User: The target is a DnaB-like helicase N-terminal domain-containing protein from Alphaproteobacteria.

Target sequence: MCNALSPEKAVIWSVLHGLEPAGPLSADHFTLPAYRVWFACAQALRDGGEAVREDTMIRALRDAGHHPGRAELRSLKRLLGNPPPPRIRGNAGLLAQALLDRHAGRRMHIERLIN

Starting minibinder: MSEAEIEELFFRELEDEFASPGAIQNYIEILSEILDNRGDITPQQRRILEAIRARLRRKLAEKLA

How does this design sit?

Expert: All structures and binding outcomes here are computed from models of the complex, not measured. The binder's three helices meet the target's C-terminal helix. Binder Phe10, Leu14, Tyr27, Ile30, Leu31, Ile34, Ile41, Gln45 and Leu49 cover target His109, Ile110, Leu113 and Ile114. Binder Glu17, Glu29 and Glu33 form salt bridges with target Arg106, Arg36 and Arg107, respectively.

User: True or false: with tryptophan in place of Gln45, the binder is predicted to bind less well.

Expert: True, predicted binding falls. In helix 3, Gln45 hydrogen-bonds to the backbone of target Ile114. Tryptophan lies against Leu113 and Ile114 but gives up that bond, which may explain the loss. The starting design remains the parent sequence, the best so far.

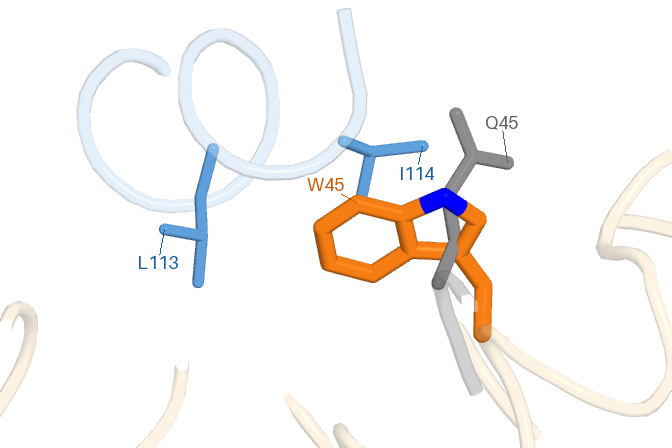
Tryptophan in place of Gln45 beside target Leu113 and Ile114, with the old side chain gray, the new orange and the target blue. Throughout, dashed lines are the polar contacts of just the one model drawn; only those that persist from model to model count as bonds in the text.

User: True or false: tyrosine in place of Leu14, with serine in place of Asn26, would cost predicted binding.

Expert: False, it gains in the model. Tyr14, in helix 1, rests on target His109 as leucine does. Ser26, in helix 2, keeps the hydrogen bond to target Arg106 but leaves Thr31. Binder Phe10 and Glu13 also gain hydrogen bonds to His109. Neither mutation can be credited alone, and both carry forward.

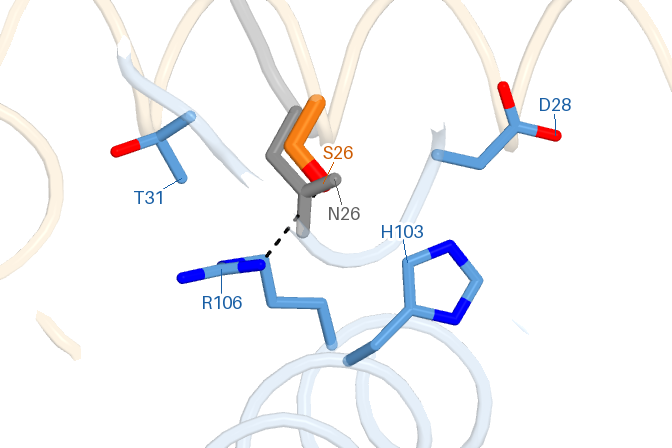
Serine in place of Asn26, with target Asp28, Thr31, His103 and Arg106.

User: Relative to the parent sequence, is isoleucine in place of Ala23, with asparagine in place of Glu29, tighter or looser?

Expert: Tighter, by prediction. In helix 2, Ile23 settles against target Thr31, which alanine only grazes. Asn29 gives up the salt bridge to target Arg36 but removes a negative charge near target Asp28. Added packing or eased repulsion could be responsible. Both mutations are kept, although the recent His109 hydrogen bonds and binder Glu17's salt bridge disappear.

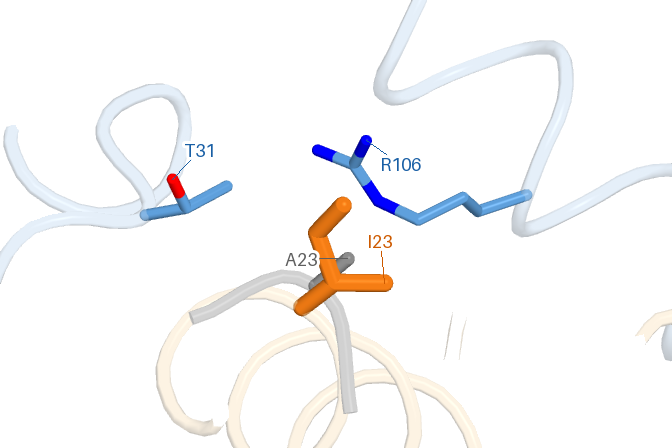
Isoleucine in place of Ala23, with target Thr31 and Arg106.

User: Does tryptophan in place of Gln25 strengthen or weaken the complex?

Expert: It strengthens the predicted complex. Glutamine, in helix 2, hardly reaches target Arg36, while tryptophan lies against it. A broad aromatic ring suits arginine's flat, charged end, which probably explains the gain. Trp25 joins the parent sequence.

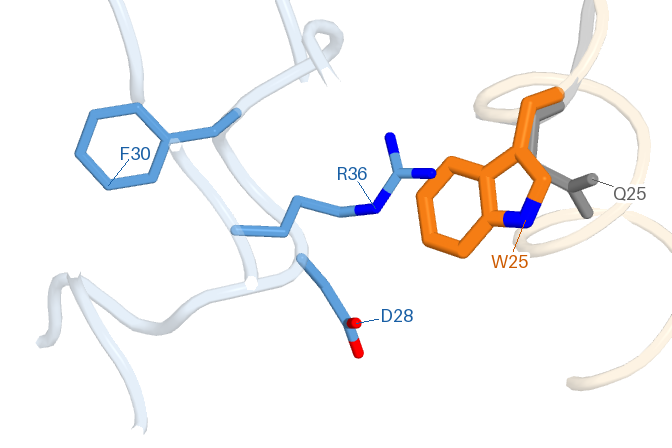
Tryptophan in place of Gln25, with target Asp28, Phe30 and Arg36.

User: Would ordering glutamate in place of Tyr27 give me a better binder?

Expert: No, a far worse one is predicted. Tyr27, in helix 2, presses against target Arg106 and Ile110 and hydrogen-bonds to His109. With glutamate the binder cannot be placed reliably, so its contacts are unknown. A charge probably suits this partly hydrophobic spot poorly, despite the nearby arginine. Tyrosine stays.

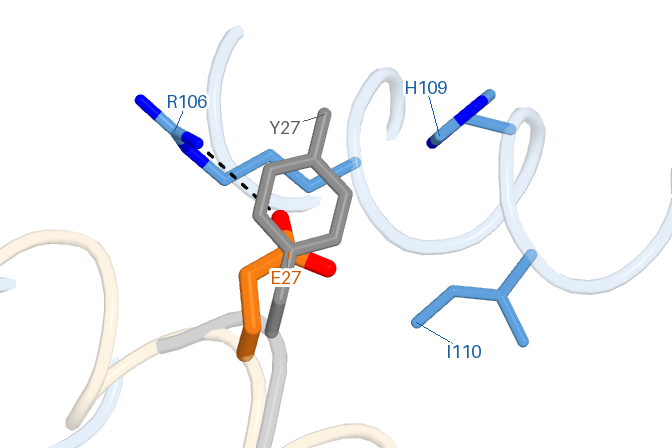
Glutamate in place of Tyr27, with target Arg106, His109 and Ile110.

User: True or false: with phenylalanine in place of Tyr27, the binder no longer matches the parent sequence.

Expert: True, it is predicted to bind less well and is dropped. The ring still meets target Arg106 and Ile110, but the hydrogen bond to His109 goes with the hydroxyl, suggesting that this group contributes.

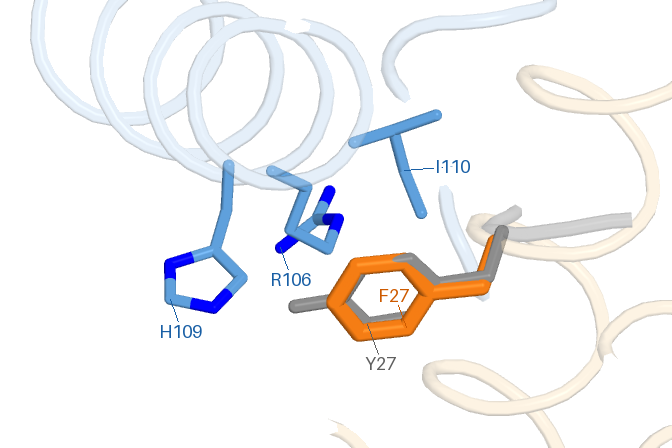
Phenylalanine in place of Tyr27, with target Arg106, His109 and Ile110.

User: True or false: proline in place of Gly22 would cost some binding.

Expert: True, modelled binding drops, so glycine stays. Gly22, early in helix 2, only brushes target Thr31, whereas proline contacts Thr31 and Leu32. Binder Ile23 and Trp25 gain contacts too, so the contacts do not explain the loss.

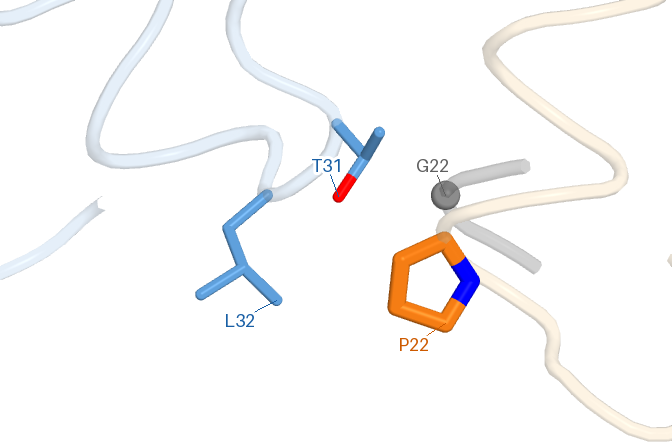
Proline in place of Gly22, with target Thr31 and Leu32.

User: Is asparagine in place of Tyr27 tighter or looser than the parent sequence?

Expert: Far looser in the prediction, and it is discarded. Asparagine touches target Ile110 but loses Arg106 and His109. Since phenylalanine costs less, the ring appears to matter as well as the hydroxyl.

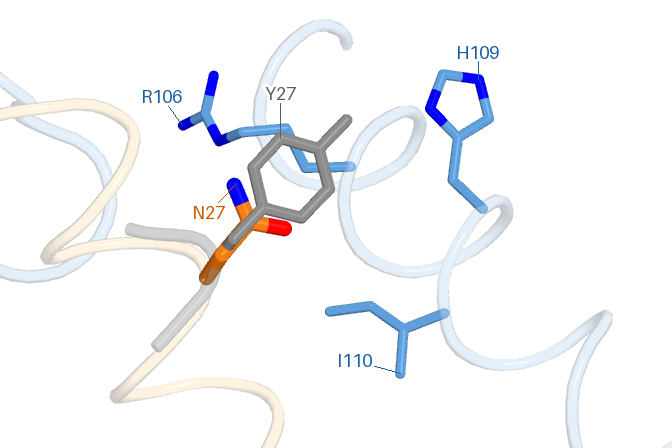
Asparagine in place of Tyr27, with target Arg106, His109 and Ile110.

User: Does methionine in place of Trp25, with tyrosine in place of Asn29, strengthen or weaken the complex?

Expert: It greatly weakens the modelled complex, and neither is kept. Met25 meets target Pro33 instead of Arg36. Tyr29 takes up Arg36, where asparagine only skims target Asp28. An aromatic at 29 apparently cannot stand in for Trp25, though either mutation could be doing harm.

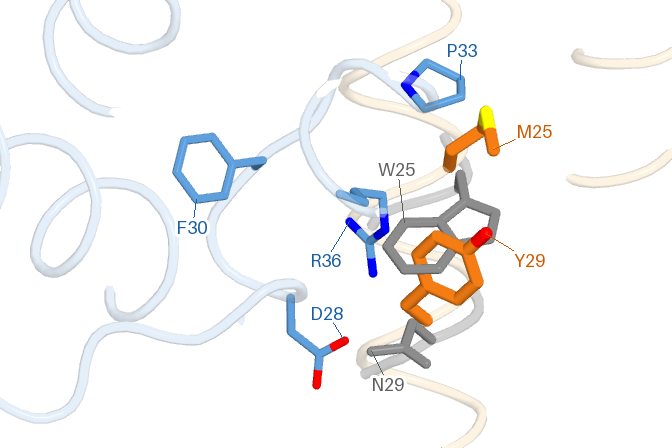
Methionine in place of Trp25 and tyrosine in place of Asn29, with target Asp28, Phe30, Pro33 and Arg36.

User: Would glycine in place of Phe10, with lysine in place of Arg38, give me a better binder?

Expert: No, the prediction is far worse, and both are dropped. Phe10 spans target His109, Ile110 and Leu113, and loop residue Arg38 forms a salt bridge with target Glu111. Neither replacement holds a lasting contact. Glycine removes a large hydrophobic surface and may loosen helix 1, but its effect is not isolated.

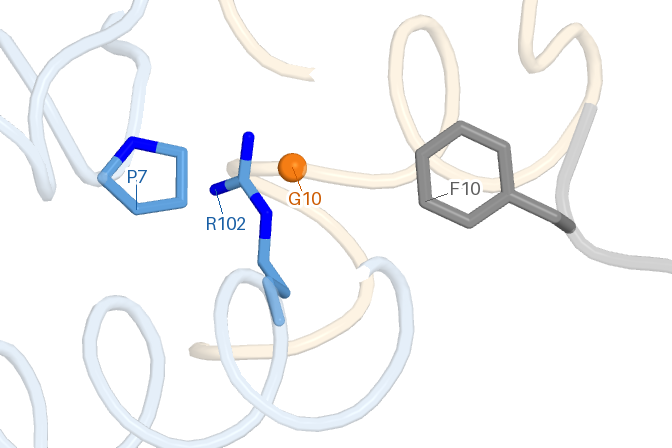
Glycine in place of Phe10, with the old binder overlaid on the new pose and target Pro7 and Arg102 drawn.

User: True or false: with asparagine in place of Tyr14 and histidine in place of Ile23, the binder falls behind the parent sequence.

Expert: False, it is predicted to bind about as well. Asn14 trades packing on target His109 for a hydrogen bond, and His23 rests on target Thr31, which isoleucine only brushes in this comparison. Both positions seem tolerant, unless opposing effects cancel. The parent sequence is unchanged.

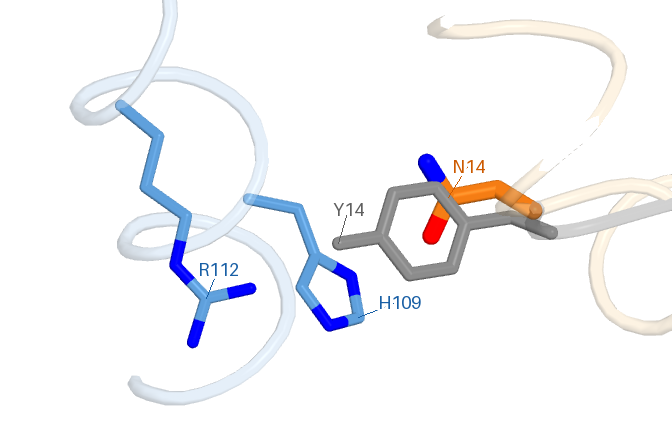
Asparagine in place of Tyr14, with target His109 and Arg112.

User: True or false: glutamine in place of Glu17 would cost binding.

Expert: False, predicted binding is about the same. Glu17, in helix 1, now scarcely touches target Arg106 and His109, and glutamine makes no stable contact. The charge seems dispensable, but with no gain, glutamate stays.

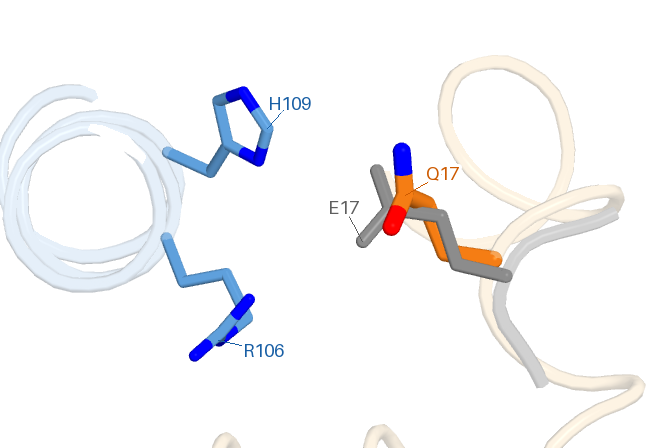
Glutamine in place of Glu17, with target Arg106 and His109.

User: Is arginine in place of Trp25 tighter or looser than the parent sequence?

Expert: Looser, as computed, so tryptophan stays. Like methionine, arginine meets target Pro33 instead of Arg36. Losing the ring against Arg36 is the likely cost, and like charges may repel as well.

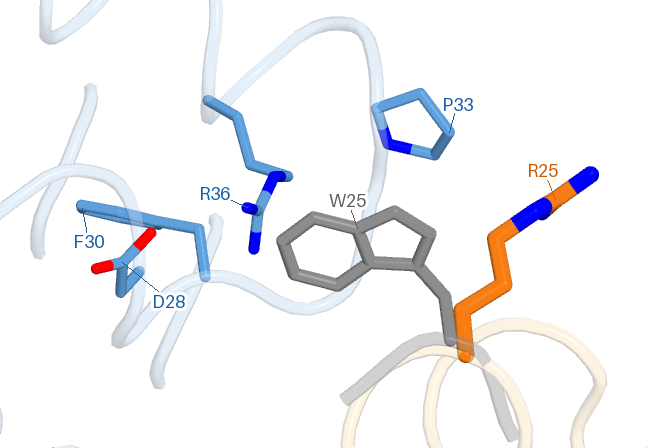
Arginine in place of Trp25, with target Asp28, Phe30, Pro33 and Arg36.

User: Does isoleucine in place of Leu49 strengthen or weaken the complex?

Expert: It weakens the predicted complex and is dropped. In helix 3, leucine reaches target Leu113 and Ile114, but isoleucine keeps only Ile114. Binder Ile6 picks up Leu113, while Phe10 leaves His109. Branching nearer the backbone may fit less well here.

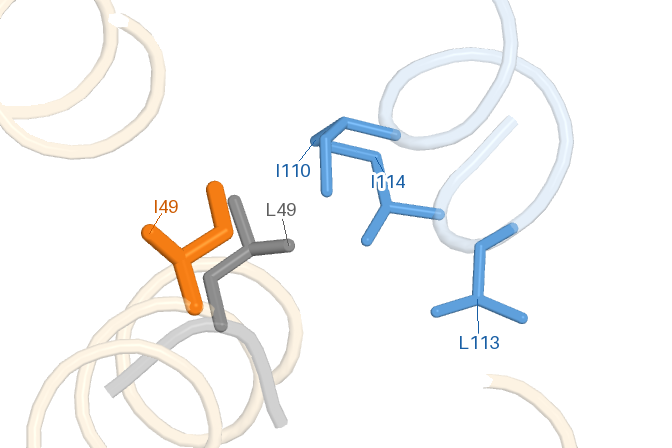
Isoleucine in place of Leu49, with target Ile110, Leu113 and Ile114.

User: Would methionine in place of Leu31, with asparagine in place of Arg38, give me a better binder?

Expert: No, a roughly equivalent one is expected, so neither is adopted. Met31, in helix 2, covers target Ile110 as leucine does, while Asn38 loses the salt bridge to Glu111. That bridge seems optional, which points toward Phe10 as the larger loss in the glycine step.

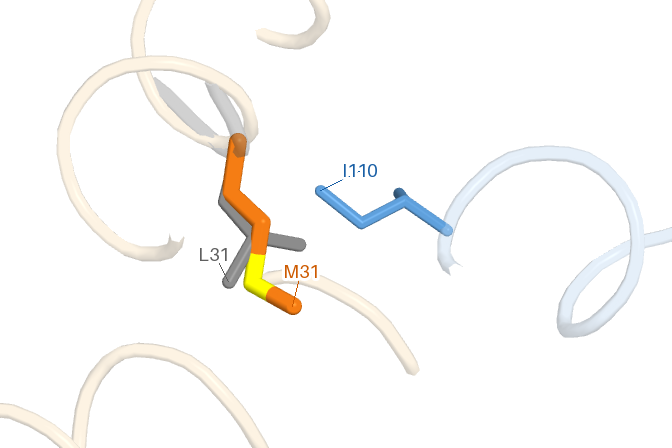
Methionine in place of Leu31, with target Ile110.

User: True or false: with glutamine in place of Trp25 and alanine in place of Leu31, the binder falls behind the parent sequence.

Expert: True, predicted binding declines, and both are discarded. Gln25 lets go of target Arg36, and the short Ala31 loses Ile110. Reversing the earlier tryptophan gain could account for this, so alanine's own cost is unclear.

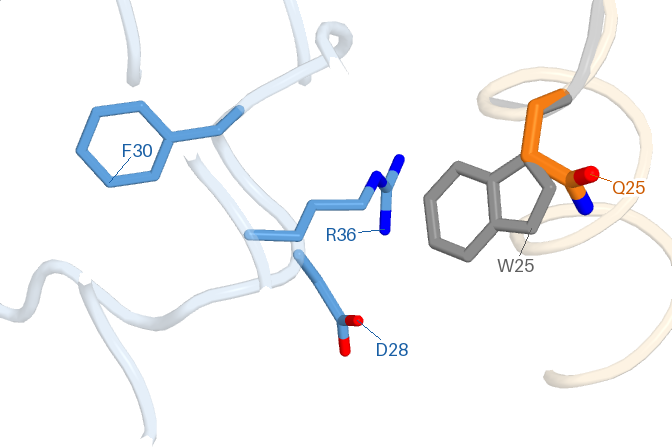
Glutamine in place of Trp25, with target Asp28, Phe30 and Arg36.

User: True or false: methionine in place of Glu17, with threonine in place of Ser26, would cost binding.

Expert: True, much predicted binding is lost, and neither is kept. Met17 has no persistent contact. Thr26 loses serine's hydrogen bond to target Arg106 and only grazes that residue and its surroundings. Since position 17 tolerates glutamine, threonine's branched shape is the likelier cause, though it is not tested alone.

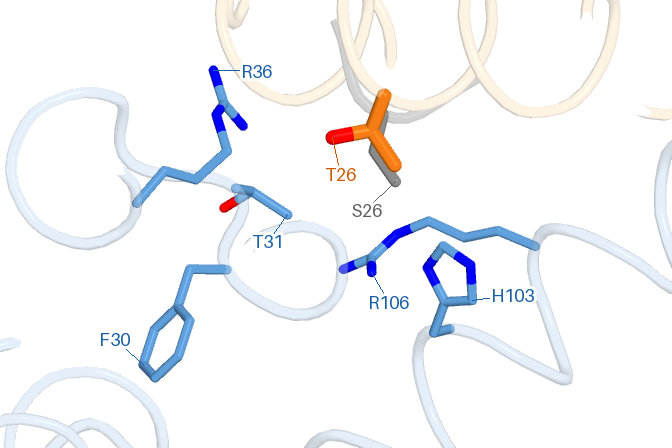
Threonine in place of Ser26, with target Phe30, Thr31, Arg36, His103 and Arg106.

User: Is serine in place of Gly22, with arginine in place of Tyr27, tighter or looser than the parent sequence?

Expert: Far looser by prediction, and both are dropped. No reliable pose emerges, so the new contacts are unknown. Removing the tyrosine ring and putting a positive charge beside target Arg106 is a plausible cause, but serine may contribute.

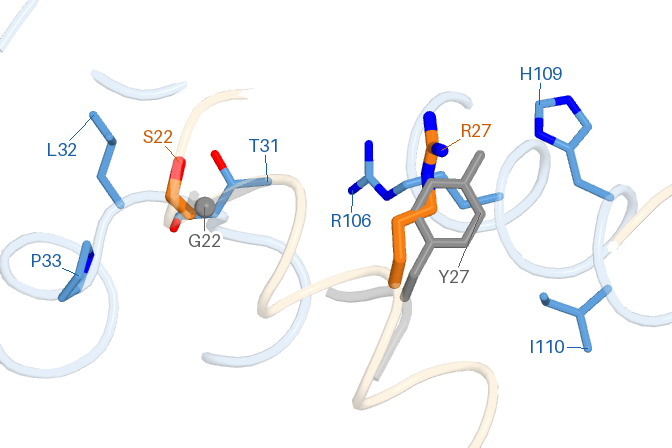
Arginine in place of Tyr27 and serine in place of Gly22, overlaid on the earlier design's pose, with target Thr31, Arg106, His109 and Ile110 among the residues drawn.

User: Which design comes out best?

Expert: The one carrying Tyr14, Ile23, Trp25, Ser26 and Asn29. It is predicted to bind far better than the start, with a confidently modelled interface.

Final sequence: MSEAEIEELFFREYEDEFASPGIIWSYINILSEILDNRGDITPQQRRILEAIRARLRRKLAEKLA

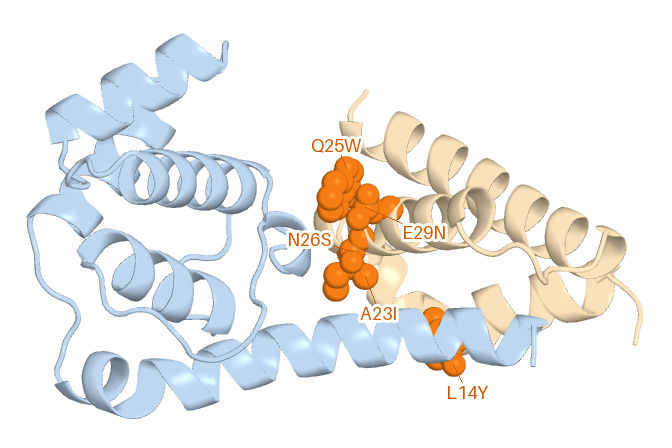
The final complex, with the target pale blue, the binder pale orange and side chains that differ from the start as orange spheres.

User: What does this target want from a binder?

Expert: The predictions favor hydrophobic cover for target Ile110, Leu113 and Ile114, supplied by binder Phe10, leucine or methionine at 31, Ile34 and Leu49. They favor tyrosine at binder position 27, with its ring against target Arg106 and Ile110 and its hydroxyl at His109, and tryptophan at 25 against target Arg36. Binder Ser26 and Gln45 provide hydrogen bonds to target Arg106 and the Ile114 backbone. Binder Ile30 and Glu33 also meet target Arg107, but are never varied.

Binder positions 14, 17, 23 and 38 appear more forgiving. The predictions argue against replacing Tyr27 or Trp25, and against proline at 22, tryptophan at 45 and isoleucine at 49. From paired mutations only, they also discourage glycine at 10 and threonine at 26.